Designing a minibinder against the addiction module toxin RelE

Target, RelE: MKIFSRGTLRDFWEKHGNCELQLKSWYRETENSNWSNINELKSEYPTASILKDNRIVFNIKGNDYRLIVKFNFEYQLAWIRFIGTHAEYDKINANEI

Starting binder: QRTILDLPISEAEAKAKLREIFNPETYGGGEEPEFGYQSVEEAEAEFEEIFEEMRQEWLAANQ

Predicted structure:
């Protein structure tokens, strides 16, 4: 799967170094994935939350960070919409960002 | 596996279709993005870099 805005993840972990390994792990696993639908994704990430328009919320480093990604399974694309602490996540509208 | 470059369209058309799917102009958070760390210029640069990587991977797979 091709992931858009790897620089967004790098910029975040340069400020939040304790999630660097987890974000790199997520990136590599997602890049190497061939998920055809949300069910296949959910099988590998059981704690992920499913939102509208193929938006998925991942938990990074337990409950410390939230990652929102919009997927296009037909073209194997992933677009990072948000990365932040759970407190920052509570301030946004995950379905609209 | 299906990629946007596997479609029977030009590379320019594939790139335009990708921009319609993922609009980098909205990604940079022009005024004060609370949770986006990229400007529009950075988002455009990353889009171009990623598209070039996709093009190189496609060429390698189809030689």
């Amino acid at each position: 799967m091709k992931i858009f805005s790897r620089g967004t993840l790098r910029d975040f972990w340069e400020k939040h170094g304790n999630c660097e390994l987890q974000l790199k792990s997520w990136y590599r696993e997602t890049e190497n994935s061939n998920w055809s639908n949300i069910n296949e994704l959910k099988s590998e990430y059981p704690t992920a939350s499913i939102l509208k328009d193929n938006r998925i919320v991942f938990n990074i480093k337990g409950n410390d960070y939230r990652l929102i990604v919009k997927f296009n399974f037909e073209y194997q694309l992933a677009w990072i919409r948000f990365i932040g602490t759970h407190a920052e996540y509570d301030k946004i509208n995950a379905n609209e960002i | 596996q299906r990629t946007i470059l596997d479609l029977p369209i030009s590379e320019a058309e594939a790139k335009a279709k990708l921009r319609e799917i993922f609009n980098p102009e909205t990604y940079g958070g022009g005024e004060e993005p609370e949770f986006g760390y990229q400007s529009v210029e950075e988002a455009e640069a990353e889009f171009e870099e990623i598209f070039e990587e996709m093009r190189q991977e496609w060429l390698a797979a189809n030689q």

All structures and binding effects described here were inferred by computation, not observed in experiments.

1. The first candidate changed the binder's glutamate 41 to alanine, at a spot in helix 2 that made no stable contact with RelE. The substitution yielded a binder predicted to be equivalent to the starting design, which remained the current lead. Ala41 did not engage the target either, so the lost negative charge had probably contributed little to binding.

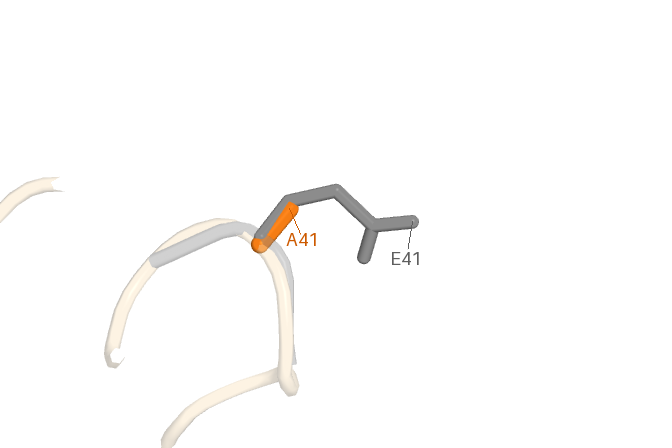
Glutamate 41 to alanine, with the old side chain gray and the new one orange; target residues, blue in these close-ups, are too distant to appear here. Throughout, dashed lines are the polar contacts of just the one model drawn; only those that persist from model to model count as bonds in the text.

2. Next came glutamine 1 to threonine in the binder's N-terminal loop, where the glutamine had rested against target Gln76. Set against the current lead, its computed binding was judged equivalent. Thr1 found no lasting partner. Elsewhere, binder Gln38 picked up target Gly7, while binder Ile21 lost touch with target Tyr75. These changes may have been minor or may have cancelled out, and the substitution was not kept.

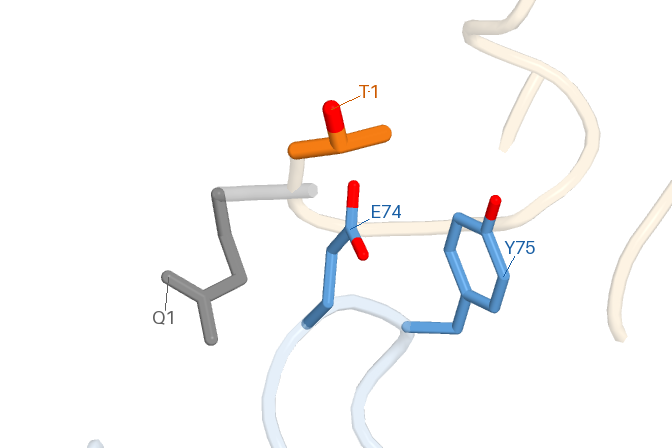
Glutamine 1 to threonine near target Glu74 and Tyr75, with the old binder laid onto the new pose.

3. This candidate changed leucine 59 to lysine, late in binder helix 2, where the leucine had no persistent contact with the target. After the substitution, predicted affinity was about the same, and the current lead stood. Lys59 also stayed clear of RelE, which likely explains why trading a hydrophobic side chain for a charged one mattered so little.

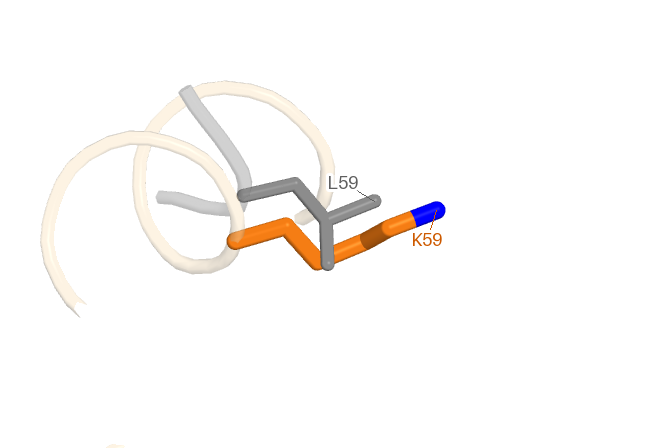
Leucine 59 to lysine, with no target residue near enough to be drawn.

4. Changing glutamate 53 to tyrosine replaced a helix 2 residue that formed salt bridges with target Lys2 and Arg6. With this substitution, the binder's modelled hold on RelE loosened. The variant could not be placed reliably on the target, so its contacts were unknown. The likely cost was the charge, since a neutral aromatic ring cannot make the salt bridges that a carboxylate makes with two basic side chains. Glu53 stayed.

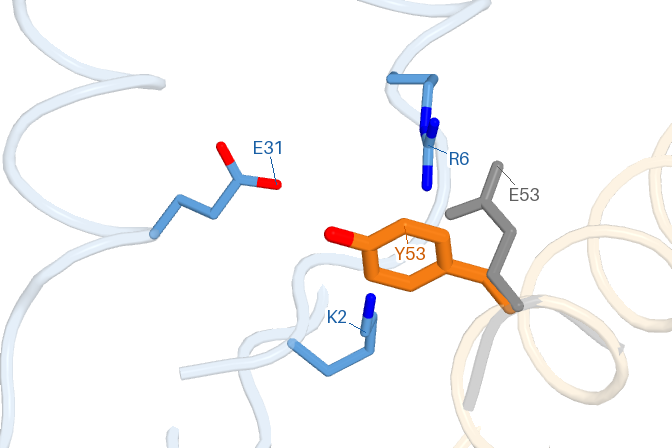
Glutamate 53 to tyrosine, laid onto the earlier design's pose, with target Lys2, Arg6 and Glu31.

5. One helical turn away, the binder's isoleucine 50 was changed to tryptophan. The isoleucine had sat against target Lys2 and Phe4. The prediction was that taking on this substitution would mean a loss of binding, and it was dropped. No trustworthy bound structure emerged. A plausible reading is that the indole was too bulky for the space between helix 2 and the target strand carrying those residues.

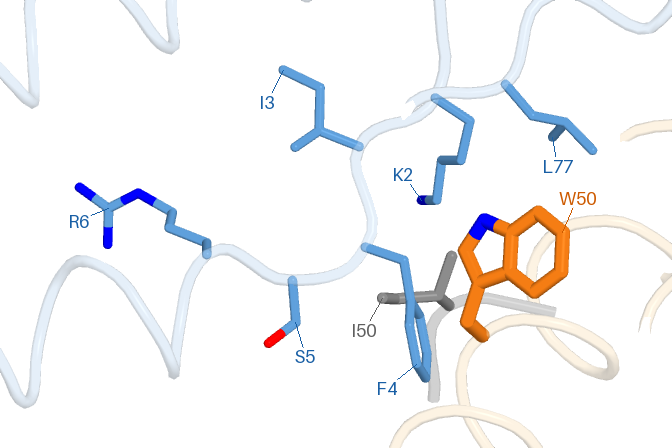
Isoleucine 50 to tryptophan, with the target stretch from Lys2 to Arg6 and target Leu77.

6. In binder helix 1, phenylalanine 22 to alanine removed a ring that lay against target Leu77 and Trp79. For this variant, computed affinity declined, so the current lead was retained. Its position on RelE was uncertain, but a methyl group probably could not cover the hydrophobic strand surface that the phenyl ring had buried.

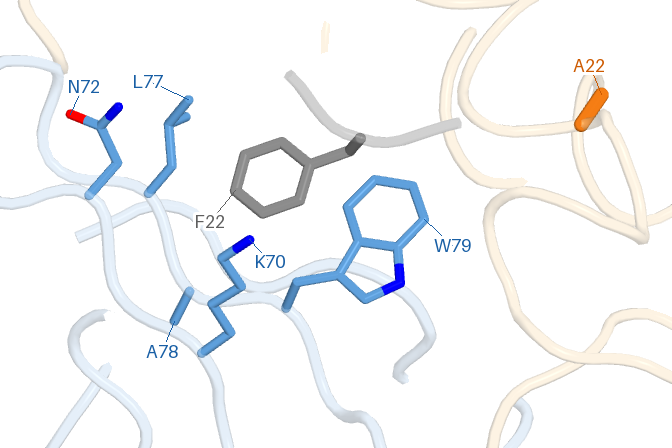
Phenylalanine 22 to alanine, laid onto the earlier design's pose, with target residues including Lys70, Leu77 and Trp79.

7. The next candidate changed phenylalanine 47 to arginine in helix 2, where the binder's ring had met target Phe4. This yielded what was predicted to be a looser binder, and it was set aside. There was no dependable model of the complex. Arginine would have brought a strongly hydrated, charged group to a nonpolar contact, and it may also have disturbed packing between the binder's own helices.

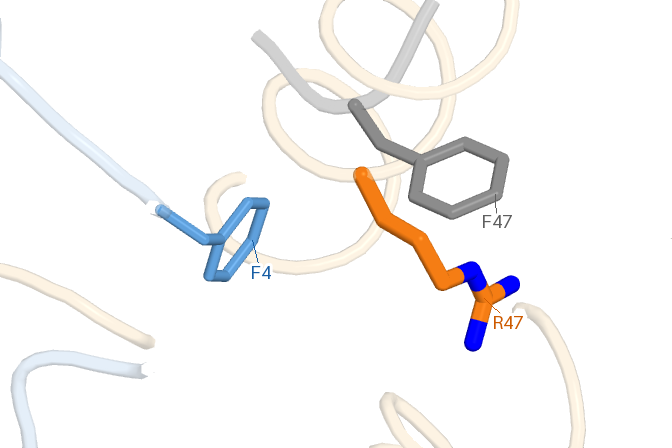
Phenylalanine 47 to arginine beside target Phe4.

8. Back in the N-terminal loop, arginine 2 to isoleucine replaced a binder residue that only grazed target Glu74, Tyr75 and Gln76. Compared with the current lead, the variant's predicted binding was judged about equal. Ile2 did settle against target Tyr75, a reasonable partner for an aliphatic side chain. However, binder Ile4, Leu7, Lys17 and Ile21 already touched that ring, so further cover may have added little. The substitution was not carried forward.

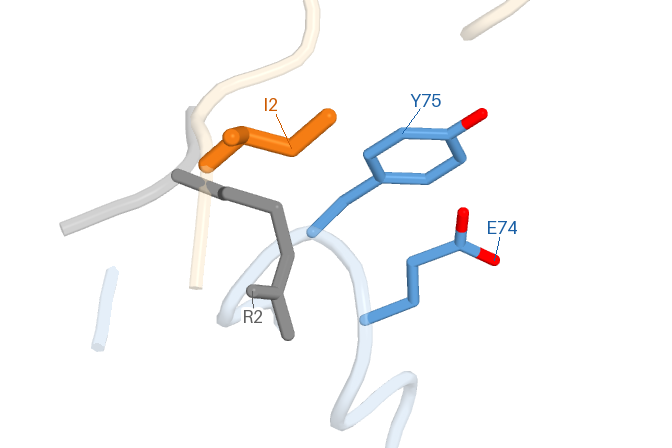
Arginine 2 to isoleucine, with target Glu74 and Tyr75.

9. Glutamine 1 to isoleucine put a hydrophobic side chain where the binder's amide had touched target Gln76. Afterward, the expected affinity was essentially the same, leaving the current lead in place. Ile1 kept the Gln76 contact and also reached target Asn34, while binder Ile50 lost its contact with target Lys2. Packing at a chain end, which is usually mobile, was probably worth little.

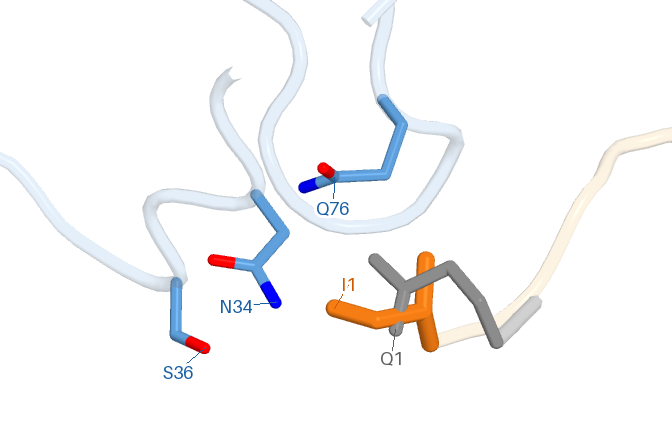
Glutamine 1 to isoleucine, with target Asn34, Ser36 and Gln76.

10. Isoleucine 50 to valine trimmed one carbon from the helix 2 side chain that leaned on target Lys2 and Phe4. With valine there, the binder's predicted hold was unchanged, and the current lead kept its isoleucine. Val50 reached both of the same target residues. Together with the tryptophan result, this suggested a site that suited a compact, branched side chain and had little room for a much larger one.

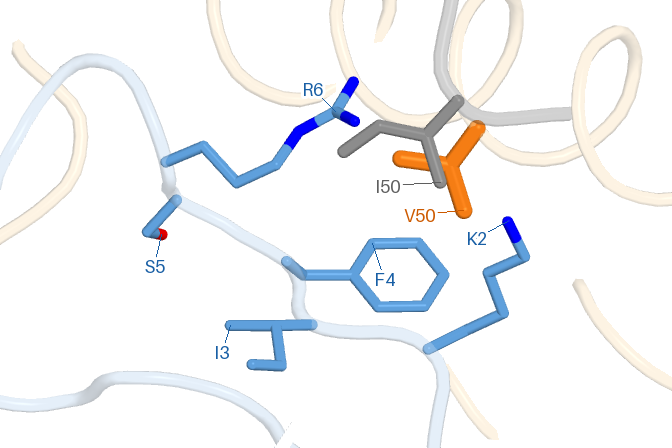
Isoleucine 50 to valine, with the target stretch from Lys2 to Arg6.

11. This candidate changed glutamine 1 to leucine, again replacing the binder's contact with target Gln76. Adopting it was predicted to bring no real change in binding, so it was not kept. Leu1 had no consistent target contact, although binder Tyr27 gained one with target Phe4, and binder Gln38 with target Gly7. Since glutamine, threonine, isoleucine and leucine all fared alike, position 1 appeared to contribute little.

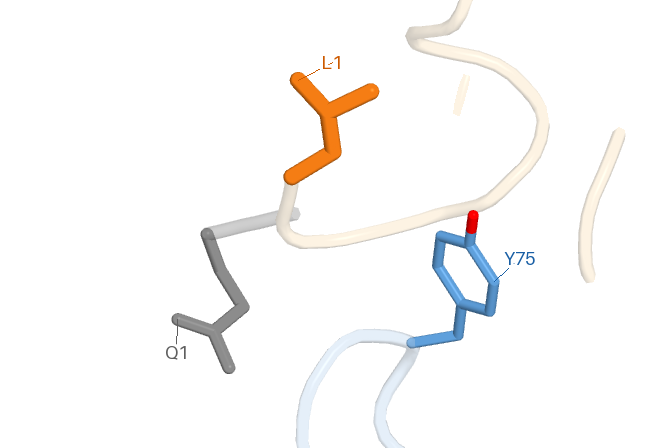
Glutamine 1 to leucine near target Tyr75, with the old binder laid onto the new pose.

12. Phenylalanine 22 to tryptophan enlarged the helix 1 aromatic that had covered target Leu77 and Trp79. For this variant, predicted affinity improved greatly, and it became the current lead. The binder shifted on RelE, with Trp22 now lying against target Phe4 and Trp79. Binder Glu25 joined the interface, touching target Lys70 and Trp79 and forming a salt bridge with the lysine. In exchange, binder Leu18 left target Phe4, binder Phe35 left target Glu88, and binder Glu46 lost its hydrogen bond to the backbone of target Gly7. Given the loss with alanine, this patch seemed to reward a large aromatic surface, though the gain may have come from the new salt bridge and altered fit as well as from the indole itself.

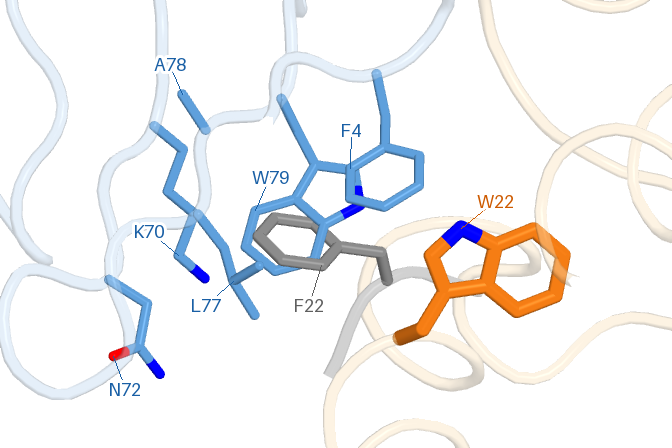
Phenylalanine 22 to tryptophan, with target residues including Phe4, Lys70, Leu77 and Trp79.

13. With Trp22 now in the binder, methionine 54 was changed to glutamate. In the current lead, this helix 2 methionine lay alongside target Lys2. The substitution yielded a far looser binder in the prediction and was discarded. No reliable bound arrangement was found. Although glutamate could in principle pair with a lysine, binder Glu53 and Glu57 were already close by. Another acid may have crowded like charges together while removing nonpolar cover from the lysine's hydrocarbon stem.

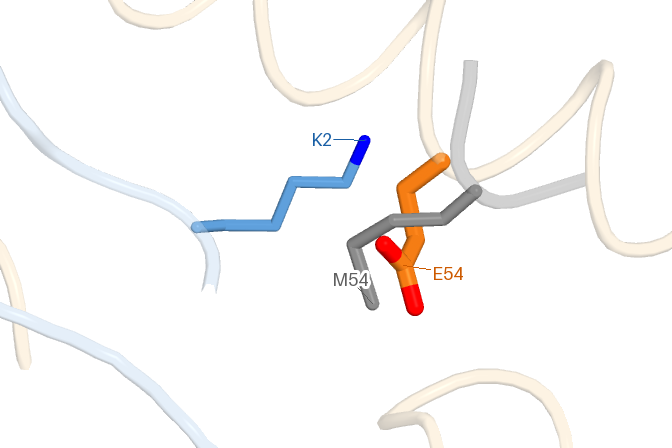
Methionine 54 to glutamate beside target Lys2.

14. Leucine 18 to proline altered a binder residue in helix 1 that contacted target Leu77. Weighed against the current lead, its computed binding was judged far worse, and Leu18 stayed. How the variant would sit on RelE was unclear. Proline lacks the amide hydrogen needed for helical hydrogen bonding, so besides removing the leucine's contact, it probably distorted the helix that presented Trp22 and Glu25.

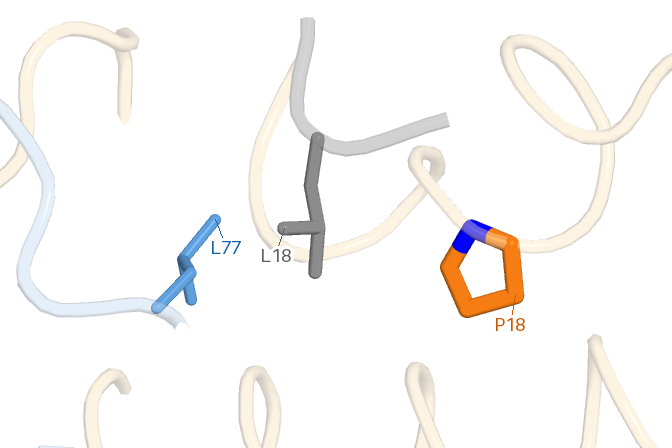
Leucine 18 to proline, laid onto the earlier design's pose, with target Leu77.

15. In the loop between the binder's helices, phenylalanine 35 was changed to leucine. In the current lead, its ring touched target Thr8, Ile80, Arg81, Phe82 and Ile83. After the substitution, predicted affinity was higher, and this candidate became the current lead, carrying both Trp22 and Leu35. The leucine nestled against target Trp79 and Arg81 and made backbone hydrogen bonds with target Ser5 and Thr8. Binder Trp22 gave up its contact with target Trp79, and binder Gly36 lost a backbone hydrogen bond to target Ser5. The smaller, still hydrophobic side chain may have let the loop seat more favorably while keeping nonpolar surface buried.

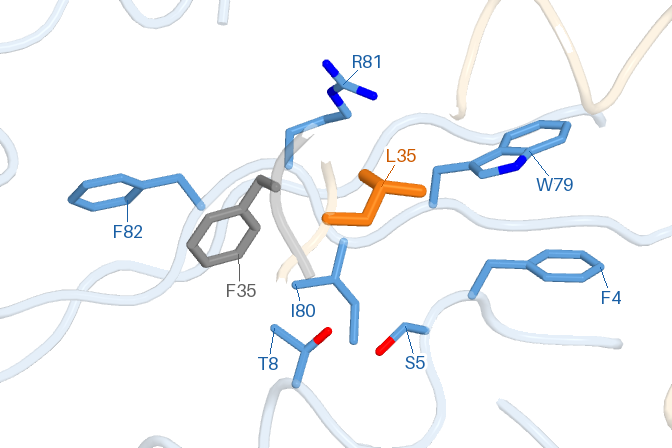
Phenylalanine 35 to leucine, with target residues including Ser5, Thr8, Trp79 and Arg81.

16. Arginine 2 to tyrosine changed an N-terminal binder residue that made only glancing contact with target Asn34, Glu74, Tyr75 and Gln76. With tyrosine there, the modelled hold on RelE loosened sharply, and the substitution was rejected. The variant had no well-defined placement, and the arginine's faint contacts did not explain so large a drop. Loss of charge alone seemed an unlikely cause, since isoleucine had been tolerated here, albeit in the starting design.

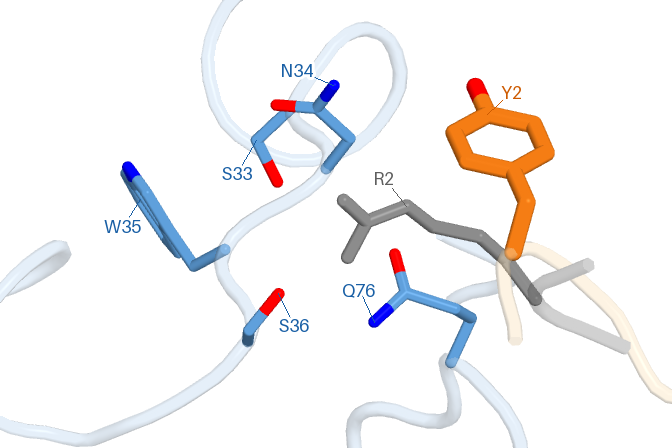
Arginine 2 to tyrosine, with the target stretch from Ser33 to Ser36 and target Gln76.

17. Leucine 35 to serine replaced the binder loop residue that rested on target Trp79 and Arg81 and made backbone hydrogen bonds with target Ser5 and Thr8. Taking it on was predicted to cause a large loss of binding, so Leu35 was retained. The complex could not be modelled with confidence. Serine has the same backbone groups, which suggested that the hydrophobic bulk supplied by leucine or phenylalanine was needed to anchor the loop.

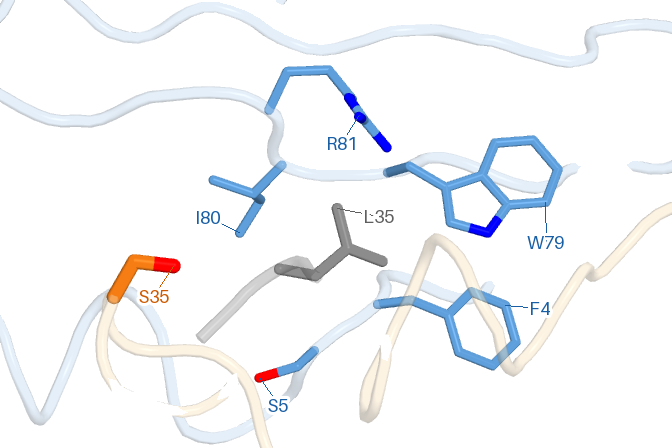
Leucine 35 to serine, laid onto the earlier design's pose, with target residues including Ser5, Trp79 and Arg81.

The best design overall was candidate 15, which combined phenylalanine 22 to tryptophan with phenylalanine 35 to leucine. It was predicted to bind far better than the starting design, and its interface was modelled with confidence.

Final binder: QRTILDLPISEAEAKAKLREIWNPETYGGGEEPELGYQSVEEAEAEFEEIFEEMRQEWLAANQ

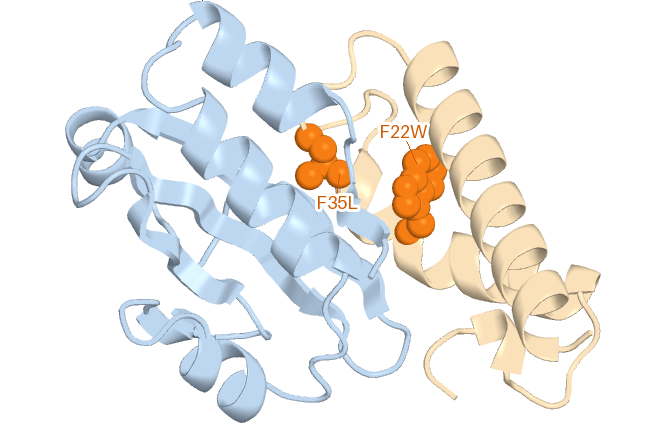
The whole final complex, with RelE pale blue, the binder pale orange and the substituted side chains, Trp22 and Leu35, as orange spheres.

For a RelE binder, the predictions favored hydrophobic cover over the target's strand residues Phe4, Leu77 and Trp79. That meant a large aromatic at binder position 22, where tryptophan did best, and a medium-sized hydrophobic residue at loop position 35, where leucine did best. Binder position 50 suited isoleucine or valine, and Leu18, Phe47 and Met54 each did better than the one replacement tried. Binder Ile4, Leu7, Lys17 and Ile21 surrounded target Tyr75, though their contributions were not tested.

Around that core, the models favored acidic binder residues facing the target's basic ones: Glu53 with target Lys2 and Arg6, Glu57 with target Lys2, Glu25 with target Lys70, and Glu34 with target Arg81. Of these, only Glu53 was probed directly. Binder positions 1, 41 and 59 were indifferent to the substitutions tried. The predictions argued against small side chains at binder positions 22 and 35, tryptophan at 50, arginine at 47, an extra acid at 54, proline within helix 1, and tyrosine in place of either Arg2 or the salt-bridging Glu53.